Researcher: The target is a CRM domain-containing protein from Treponema: MIELTSKQRKILERHAQPLNPLAQIGKERFNEEQAAQISRLLDEHELVKVRYNIVRNMAEGENATDLKRELDKLIEQYTNSTHVRTIGNVAVFYRAAKEPENRKFEKELSKA

The starting nanobody is: EVQLVESGGGLVQAGGSLRLSCVASGINSIMLLMAWYRQPPGNERDWVATIRIFTTKYADSVKGRFTVSRDNAKNTLYLQMNSLEPEDTATYYCWDGILEIWGQGTLVTVSS

Predicted starting complex, target first:
Amino acid sequence: MIELTSKQRKILERHAQPLNPLAQIGKERFNEEQAAQISRLLDEHELVKVRYNIVRNMAEGENATDLKRELDKLIEQYTNSTHVRTIGNVAVFYRAAKEPENRKFEKELSKA
Amino acid sequence: EVQLVESGGGLVQAGGSLRLSCVASGINSIMLLMAWYRQPPGNERDWVATIRIFTTKYADSVKGRFTVSRDNAKNTLYLQMNSLEPEDTATYYCWDGILEIWGQGTLVTVSS
Repeated sequence: MIELTSKQRKILERHAQPLNPLAQIGKERFNEEQAAQISRLLDEHELVKVRYNIVRNMAEGENATDLKRELDKLIEQYTNSTHVRTIGNVAVFYRAAKEPENRKFEKELSKA
Repeated sequence: EVQLVESGGGLVQAGGSLRLSCVASGINSIMLLMAWYRQPPGNERDWVATIRIFTTKYADSVKGRFTVSRDNAKNTLYLQMNSLEPEDTATYYCWDGILEIWGQGTLVTVSS
């Protein structure tokens, strides 16, 4: 995974805004099959929204924000991608295409 | 159908140790949010410990003595209890925060 500057994050956030979520994490929980699905979507789109359909009640001292932050990190690790942002229950992930000629955002990100 | 089954409870002398297990059946996924609670005889159910994806937290009364861990391949949550005291006598329950279900409990009795 790569580190993004604040400016690069804003560029990707702008591109992500009109996208529909293509994957979700629900009560089936997160597993290796779901990670592979997200990874294939990243191969195709580079920028992918994931909806978190989890968690209503929490153990003492817990809140949904803390769990979502850890889920963001877990997905990054399993997909070797970069978390761009999470707003509400929708997280955005980025991974540049393997072949440089297929990269949709690299030119814009490099000028940031 | 997903069920949580606790085991490992029993009678132990003060200063002793026990390891509790909670097996989650009917799923094959990463445990995202789990907790241990206990109910002393004649009292309300008290929070003991929580495990998220990357973080664990403990009630002050058990810090340094109890350790939560898990084996995602076996869908099993553990509670290692060391330096047990009579005040630890309770029925211990595991709880899944995503599914919002409880196990049926396992009794721990710590004698003087």

How does it sit on the target?

Modeller: All structures and binding changes here are computed, with no measurement to confirm them. Numbering is sequential along each chain, not an antibody scheme.

In CDR2, binder I53 and F54 lie along a target helix, together covering L67, E70, L71, K73, L74 and Q77, while binder R52 forms salt bridges with target E62 and E70. In CDR1, binder I30 shares a backbone hydrogen bond with target F30 and rests against target F30, L74 and Y78. In CDR3, binder D96 pairs with target R29.

Researcher: Is N28S a favourable substitution for binding?

Modeller: It is predicted to be neutral, so the starting design remains the baseline. Asparagine and serine at this CDR1 position both only graze target N31, so there seems little to gain or lose.

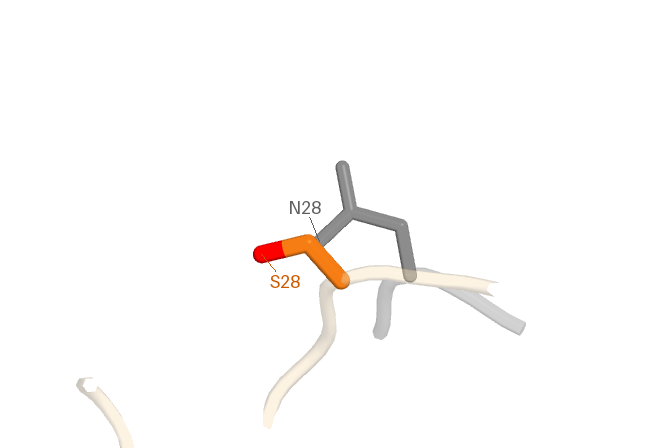
Binder N28S, with the old side chain gray and the new one orange; target residues, blue in close-ups, are too distant to appear. The close-ups each come from a single predicted structure, whose polar contacts are dashed; the text goes by what most predictions agree on, which may be fewer bonds.

Researcher: What is your verdict on I53A+I98T: help, hindrance or neither?

Modeller: A large predicted hindrance, and the baseline stays. Binder I53 nestles among target L67, E70, L71 and L74, whereas I98 in CDR3 only skims the surface. The variant cannot be placed reliably, so its contacts are unknown. Alanine plausibly leaves the helix's leucines uncovered, but this round cannot separate the two substitutions.

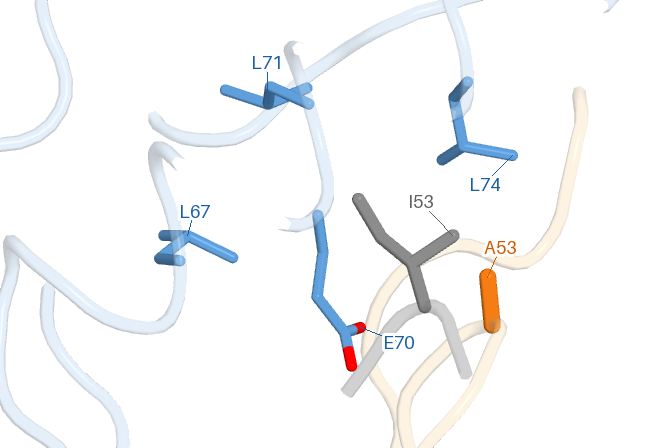
Binder I53A with target L67, E70, L71 and L74.

Researcher: What's the binding outcome of F54L?

Modeller: A computed reduction, so F54 stays. Leucine keeps the backbone hydrogen bond to target E70 and still meets E70 and K73, but loses the ring's contacts with target L74 and Q77. The smaller side chain apparently covers too little of the helix, even though binder R52 gains a salt bridge to target D66.

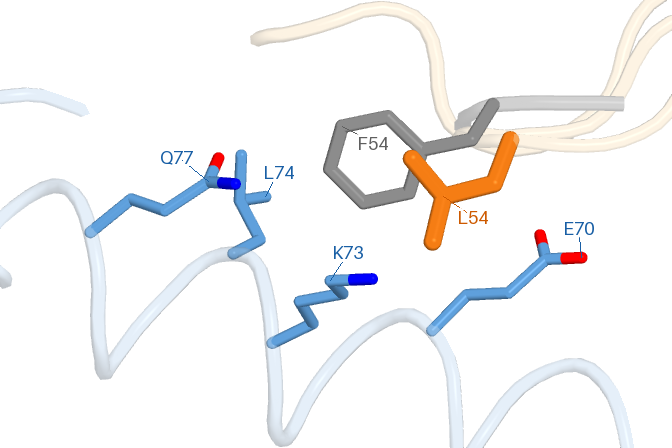
Binder F54L with target E70, K73, L74 and Q77.

Researcher: What's R52Y likely to do to binding?

Modeller: It is expected to enhance it, and it joins the baseline. Arginine's salt bridges to target E62 and E70 give way to a tyrosine that lies against target D66, L67 and E70 and hydrogen-bonds to the backbone of target N63. Binder L32 and L33 also reach target L71 and L67, though some contacts elsewhere go, including binder D96's salt bridge. I infer that packing is worth more here than charge pairing, for which water competes.

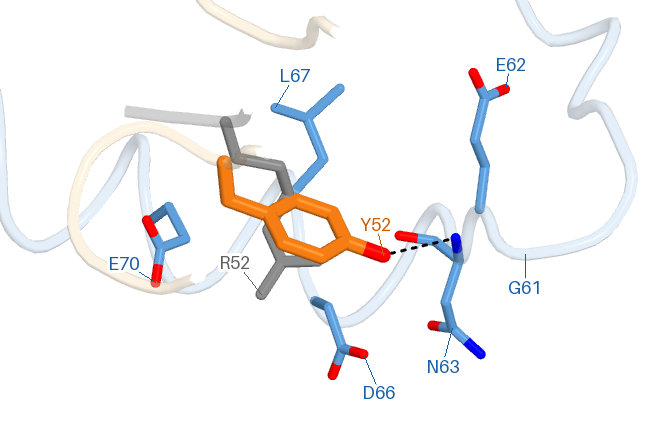
Binder R52Y with target G61, E62, N63, D66, L67 and E70.

Researcher: Would I27D+I98G be favourable?

Modeller: No, it is modelled as unfavourable, and the pair is dropped. Position 27 in CDR1 has no lasting target contact with either side chain. Binder I98 leans on target K27, which glycine hardly reaches, while binder D96 regains its salt bridge to target R29. The cost could come from the added charge or the lost packing; the contacts don't settle it.

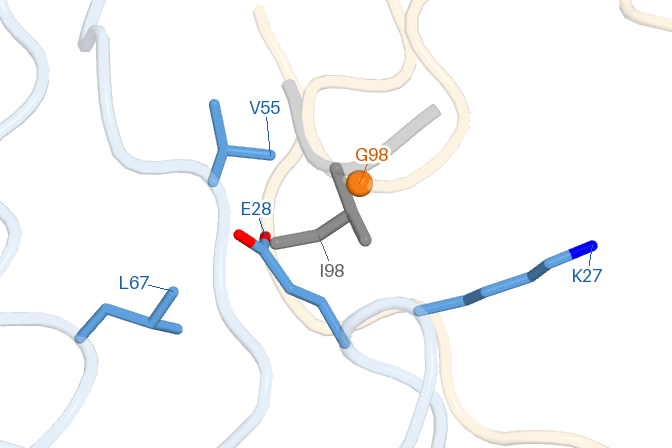
Binder I98G with target K27, E28, V55 and L67.

Researcher: Does S29G help, hinder or do neither?

Modeller: It helps in the prediction and is carried forward. The CDR1 serine presses against target R29, while glycine only brushes target R29, F30 and N31. Binder M31 and D96 now engage that arginine, although binder I30 loses target L74. Removing the side chain may give the loop room or flexibility to settle differently.

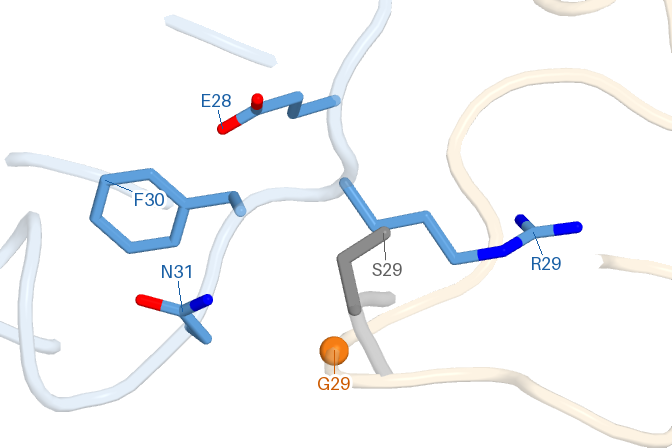
Binder S29G with target E28, R29, F30 and N31.

Researcher: What outcome does Y52L give?

Modeller: No meaningful shift is predicted, so the baseline keeps tyrosine. Leucine covers the same target D66, L67 and E70 without the hydrogen bond to target N63. Binder I30 recovers target L74, while binder L33 and Y37 lose contacts. This suggests that neither the ring nor its hydroxyl is essential, provided the helix stays covered.

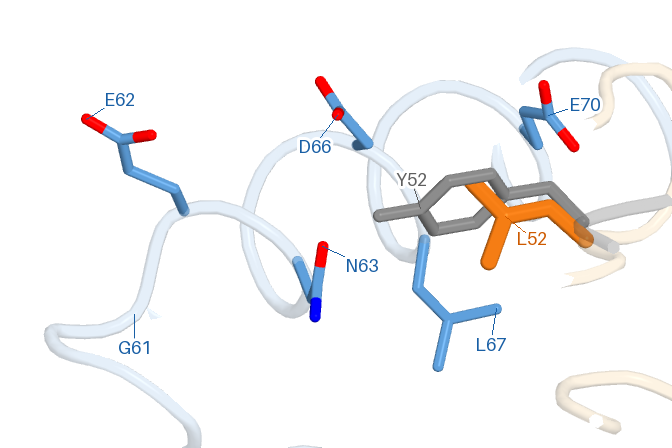
Binder Y52L with target G61, E62, N63, D66, L67 and E70.

Researcher: What is N28S likely to do now that glycine is next door?

Modeller: Likely nothing, by the prediction, and it is set aside. Binder N28 now makes a backbone hydrogen bond to target N31, whereas serine merely grazes target R29. That arginine gains a hydrogen bond from binder N75 and loses its contact with binder M31, so the changes may cancel.

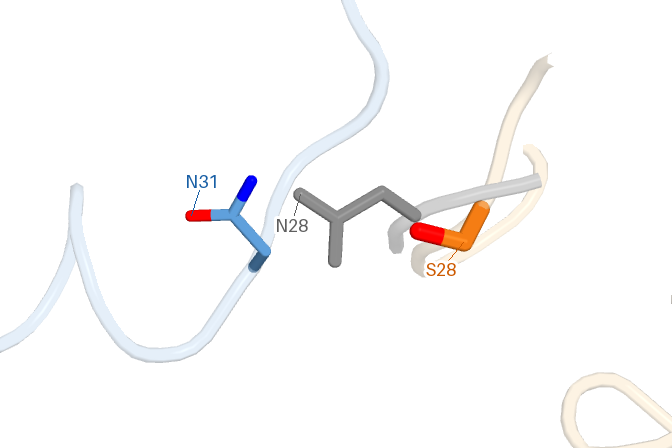
Binder N28S with target N31.

Researcher: Is Y52L+I98G a favourable change?

Modeller: Yes, it is computed to be favourable, and both enter the baseline. Leucine again holds target D66, L67 and E70 without the bond to N63, and glycine largely lets go of target K27. Binder I30 reaches target L74, binder L32 replaces M31 against target R29, and binder T50 replaces Y37 in bonding to the backbone of target E60.

Since Y52L alone is neutral on the same baseline, I98G appears to make the difference, at least alongside leucine. Perhaps a less bulky CDR3 lets its neighbours sit better.

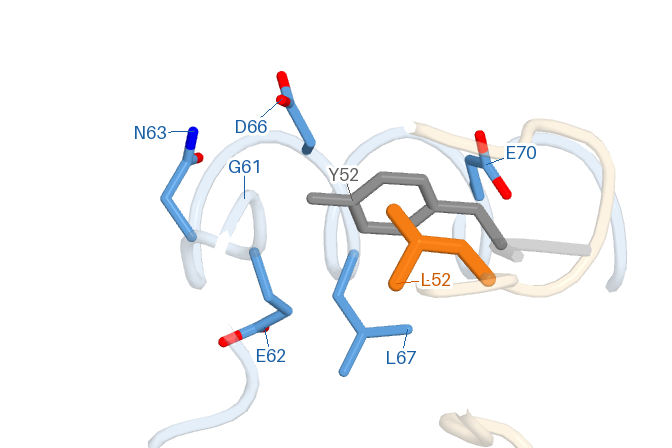
Binder Y52L beside target G61, E62, N63, D66, L67 and E70.

Researcher: What's your verdict on I53T?

Modeller: A major hindrance in the model, so isoleucine stays. Threonine preserves the backbone hydrogen bond to target E70 but loses the packing against target L67, E70, L71 and L74. Binder T55 and K57 lose some packing too. Threonine branches like isoleucine but is shorter and polar, which probably suits this leucine-rich patch poorly.

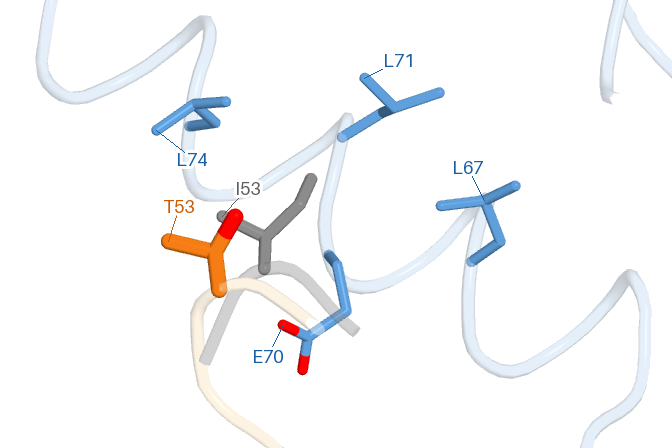
Binder I53T with target L67, E70, L71 and L74.

Researcher: How does binding come out with M31L?

Modeller: With no meaningful computed shift, leaving the baseline as it is. This CDR1 methionine only skims target E28 and R29, and leucine skims just E28. Binder L32 gains packing and a backbone hydrogen bond with target E28, and binder E100 pairs with target K27. The contacts don't explain why those additions bring no benefit.

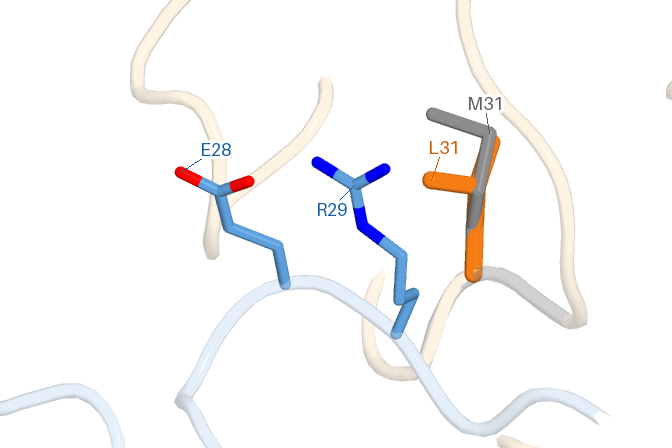
Binder M31L with target E28 and R29.

Researcher: What's N28S likely to do on this baseline?

Modeller: Nothing much is expected, and asparagine remains. The position's backbone hydrogen bond moves from target N31 to R29. Binder E100 gains a salt bridge to target K27, while binder K57 stops resting on target G61. These two small polar side chains seem interchangeable here.

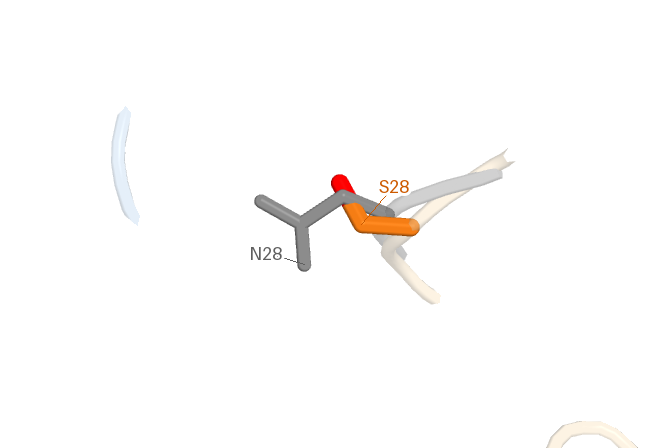
Binder N28S, with no target residue near enough to be drawn.

Researcher: Would you call L52N+F54Y favourable?

Modeller: No, the prediction is unfavourable, and neither is kept. Asparagine retains target L67 and E70 but loses D66. Tyrosine keeps phenylalanine's contacts with target E70, K73 and L74 and adds a hydrogen bond to target Q77. A polar amide may be a poor cover for target L67, but neither substitution is tested alone.

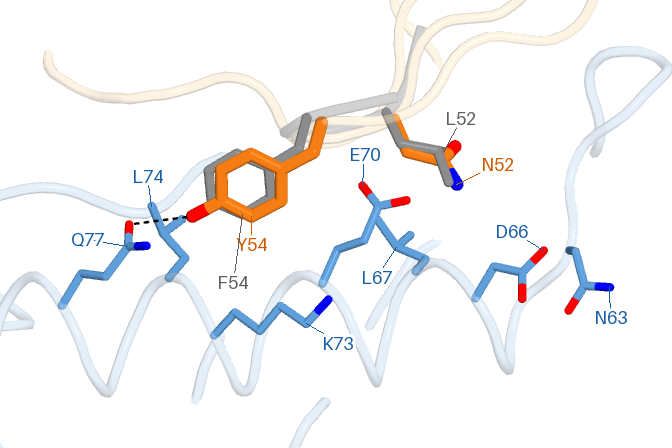
Binder L52N+F54Y with target N63, D66, L67, E70, K73, L74 and Q77.

Researcher: Is G29S a help, a hindrance or neither?

Modeller: A predicted hindrance, so glycine stays. Serine restores the firmer contact with target R29, but binder N28 loses its backbone bond to target N31, and binder W47 and T50 lose contacts with target E60. Gains at binder L32 and K57 apparently don't compensate. This fits the idea that a side chain here disturbs the wider fit.

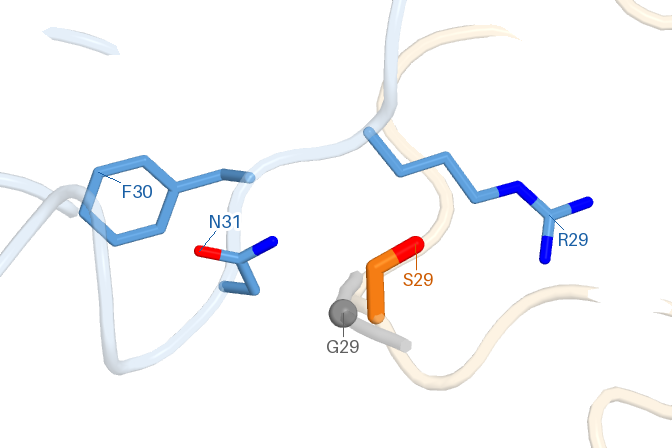
Binder G29S with target R29, F30 and N31.

Researcher: What's the binding outcome of G29F+I53L?

Modeller: A large modelled reduction, and the baseline holds. Phenylalanine lies against target R29, and, as with serine, hydrogen bonds from binder N28 and T50 disappear. Leucine keeps the backbone bond to target E70, but its side chain meets only target L74, giving up L67, E70 and L71. Isoleucine's shape may therefore matter as well as its oiliness, though either substitution could contribute.

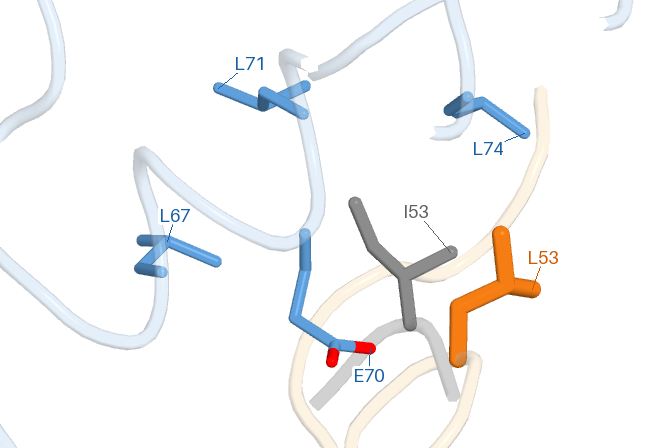
Binder I53L with target L67, E70, L71 and L74.

Researcher: What is I30F likely to do?

Modeller: It is expected to diminish binding and is not adopted. The ring retains isoleucine's contacts with target L74 and Y78 and adds packing against target F30, with the backbone bond intact. Nearby, binder L32 shifts from target R29 to F30, binder M31 and D96 engage target R29, and binder L99 loses target E28. The extra bulk may displace its neighbours, but the contacts give no clear cause.

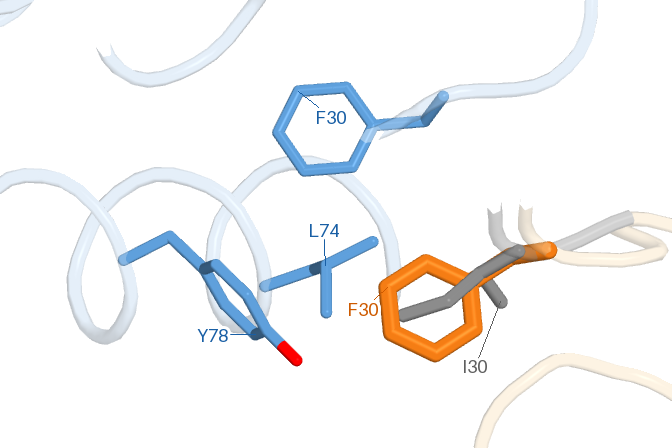
Binder I30F with target F30, L74 and Y78.

Researcher: Which design is best overall?

Modeller: The one carrying S29G+R52L+I98G, which has a confidently modelled interface and is predicted to bind far better than the start: EVQLVESGGGLVQAGGSLRLSCVASGINGIMLLMAWYRQPPGNERDWVATILIFTTKYADSVKGRFTVSRDNAKNTLYLQMNSLEPEDTATYYCWDGGLEIWGQGTLVTVSS

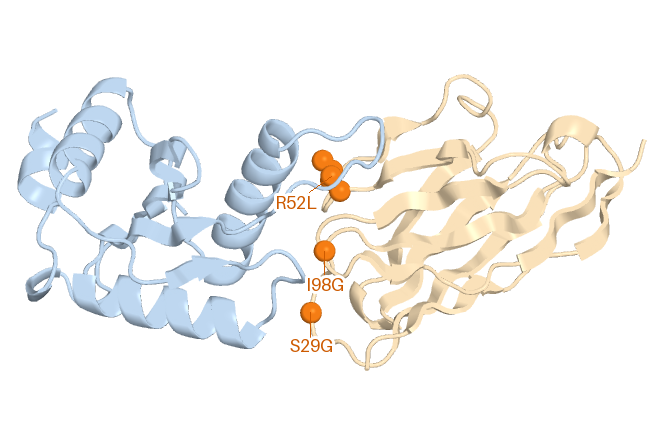
The whole final complex, with the target pale blue, the binder pale orange and the side chains that differ from the start as orange spheres.

Researcher: What does this target want from a binder?

Modeller: The predictions favour hydrophobic cover from CDR2 over the target helix around L67, L71 and L74. Binder position 53 wants isoleucine: threonine alone is very costly, as are the pairs containing alanine or leucine. At binder 54, phenylalanine is preferred to leucine. At binder 52, an uncharged packing residue, leucine or tyrosine, is favoured over arginine despite the acidic surroundings. Hydrogen bonds from binder 53 to 55 hold target E70 beside this patch.

In CDR1, the predictions favour isoleucine over phenylalanine at 30, against target L74 and Y78, and glycine at 29. In CDR3, they favour glycine at 98 when 52 is leucine. Binder 28 tolerates serine and 31 tolerates leucine, without benefit.

They argue against shrinking the side chains at binder 53 and 54, adding one at 29, or using the pairs I27D+I98G and L52N+F54Y. An extra salt bridge or hydrogen bond is not expected to make up for poorer packing on the helix.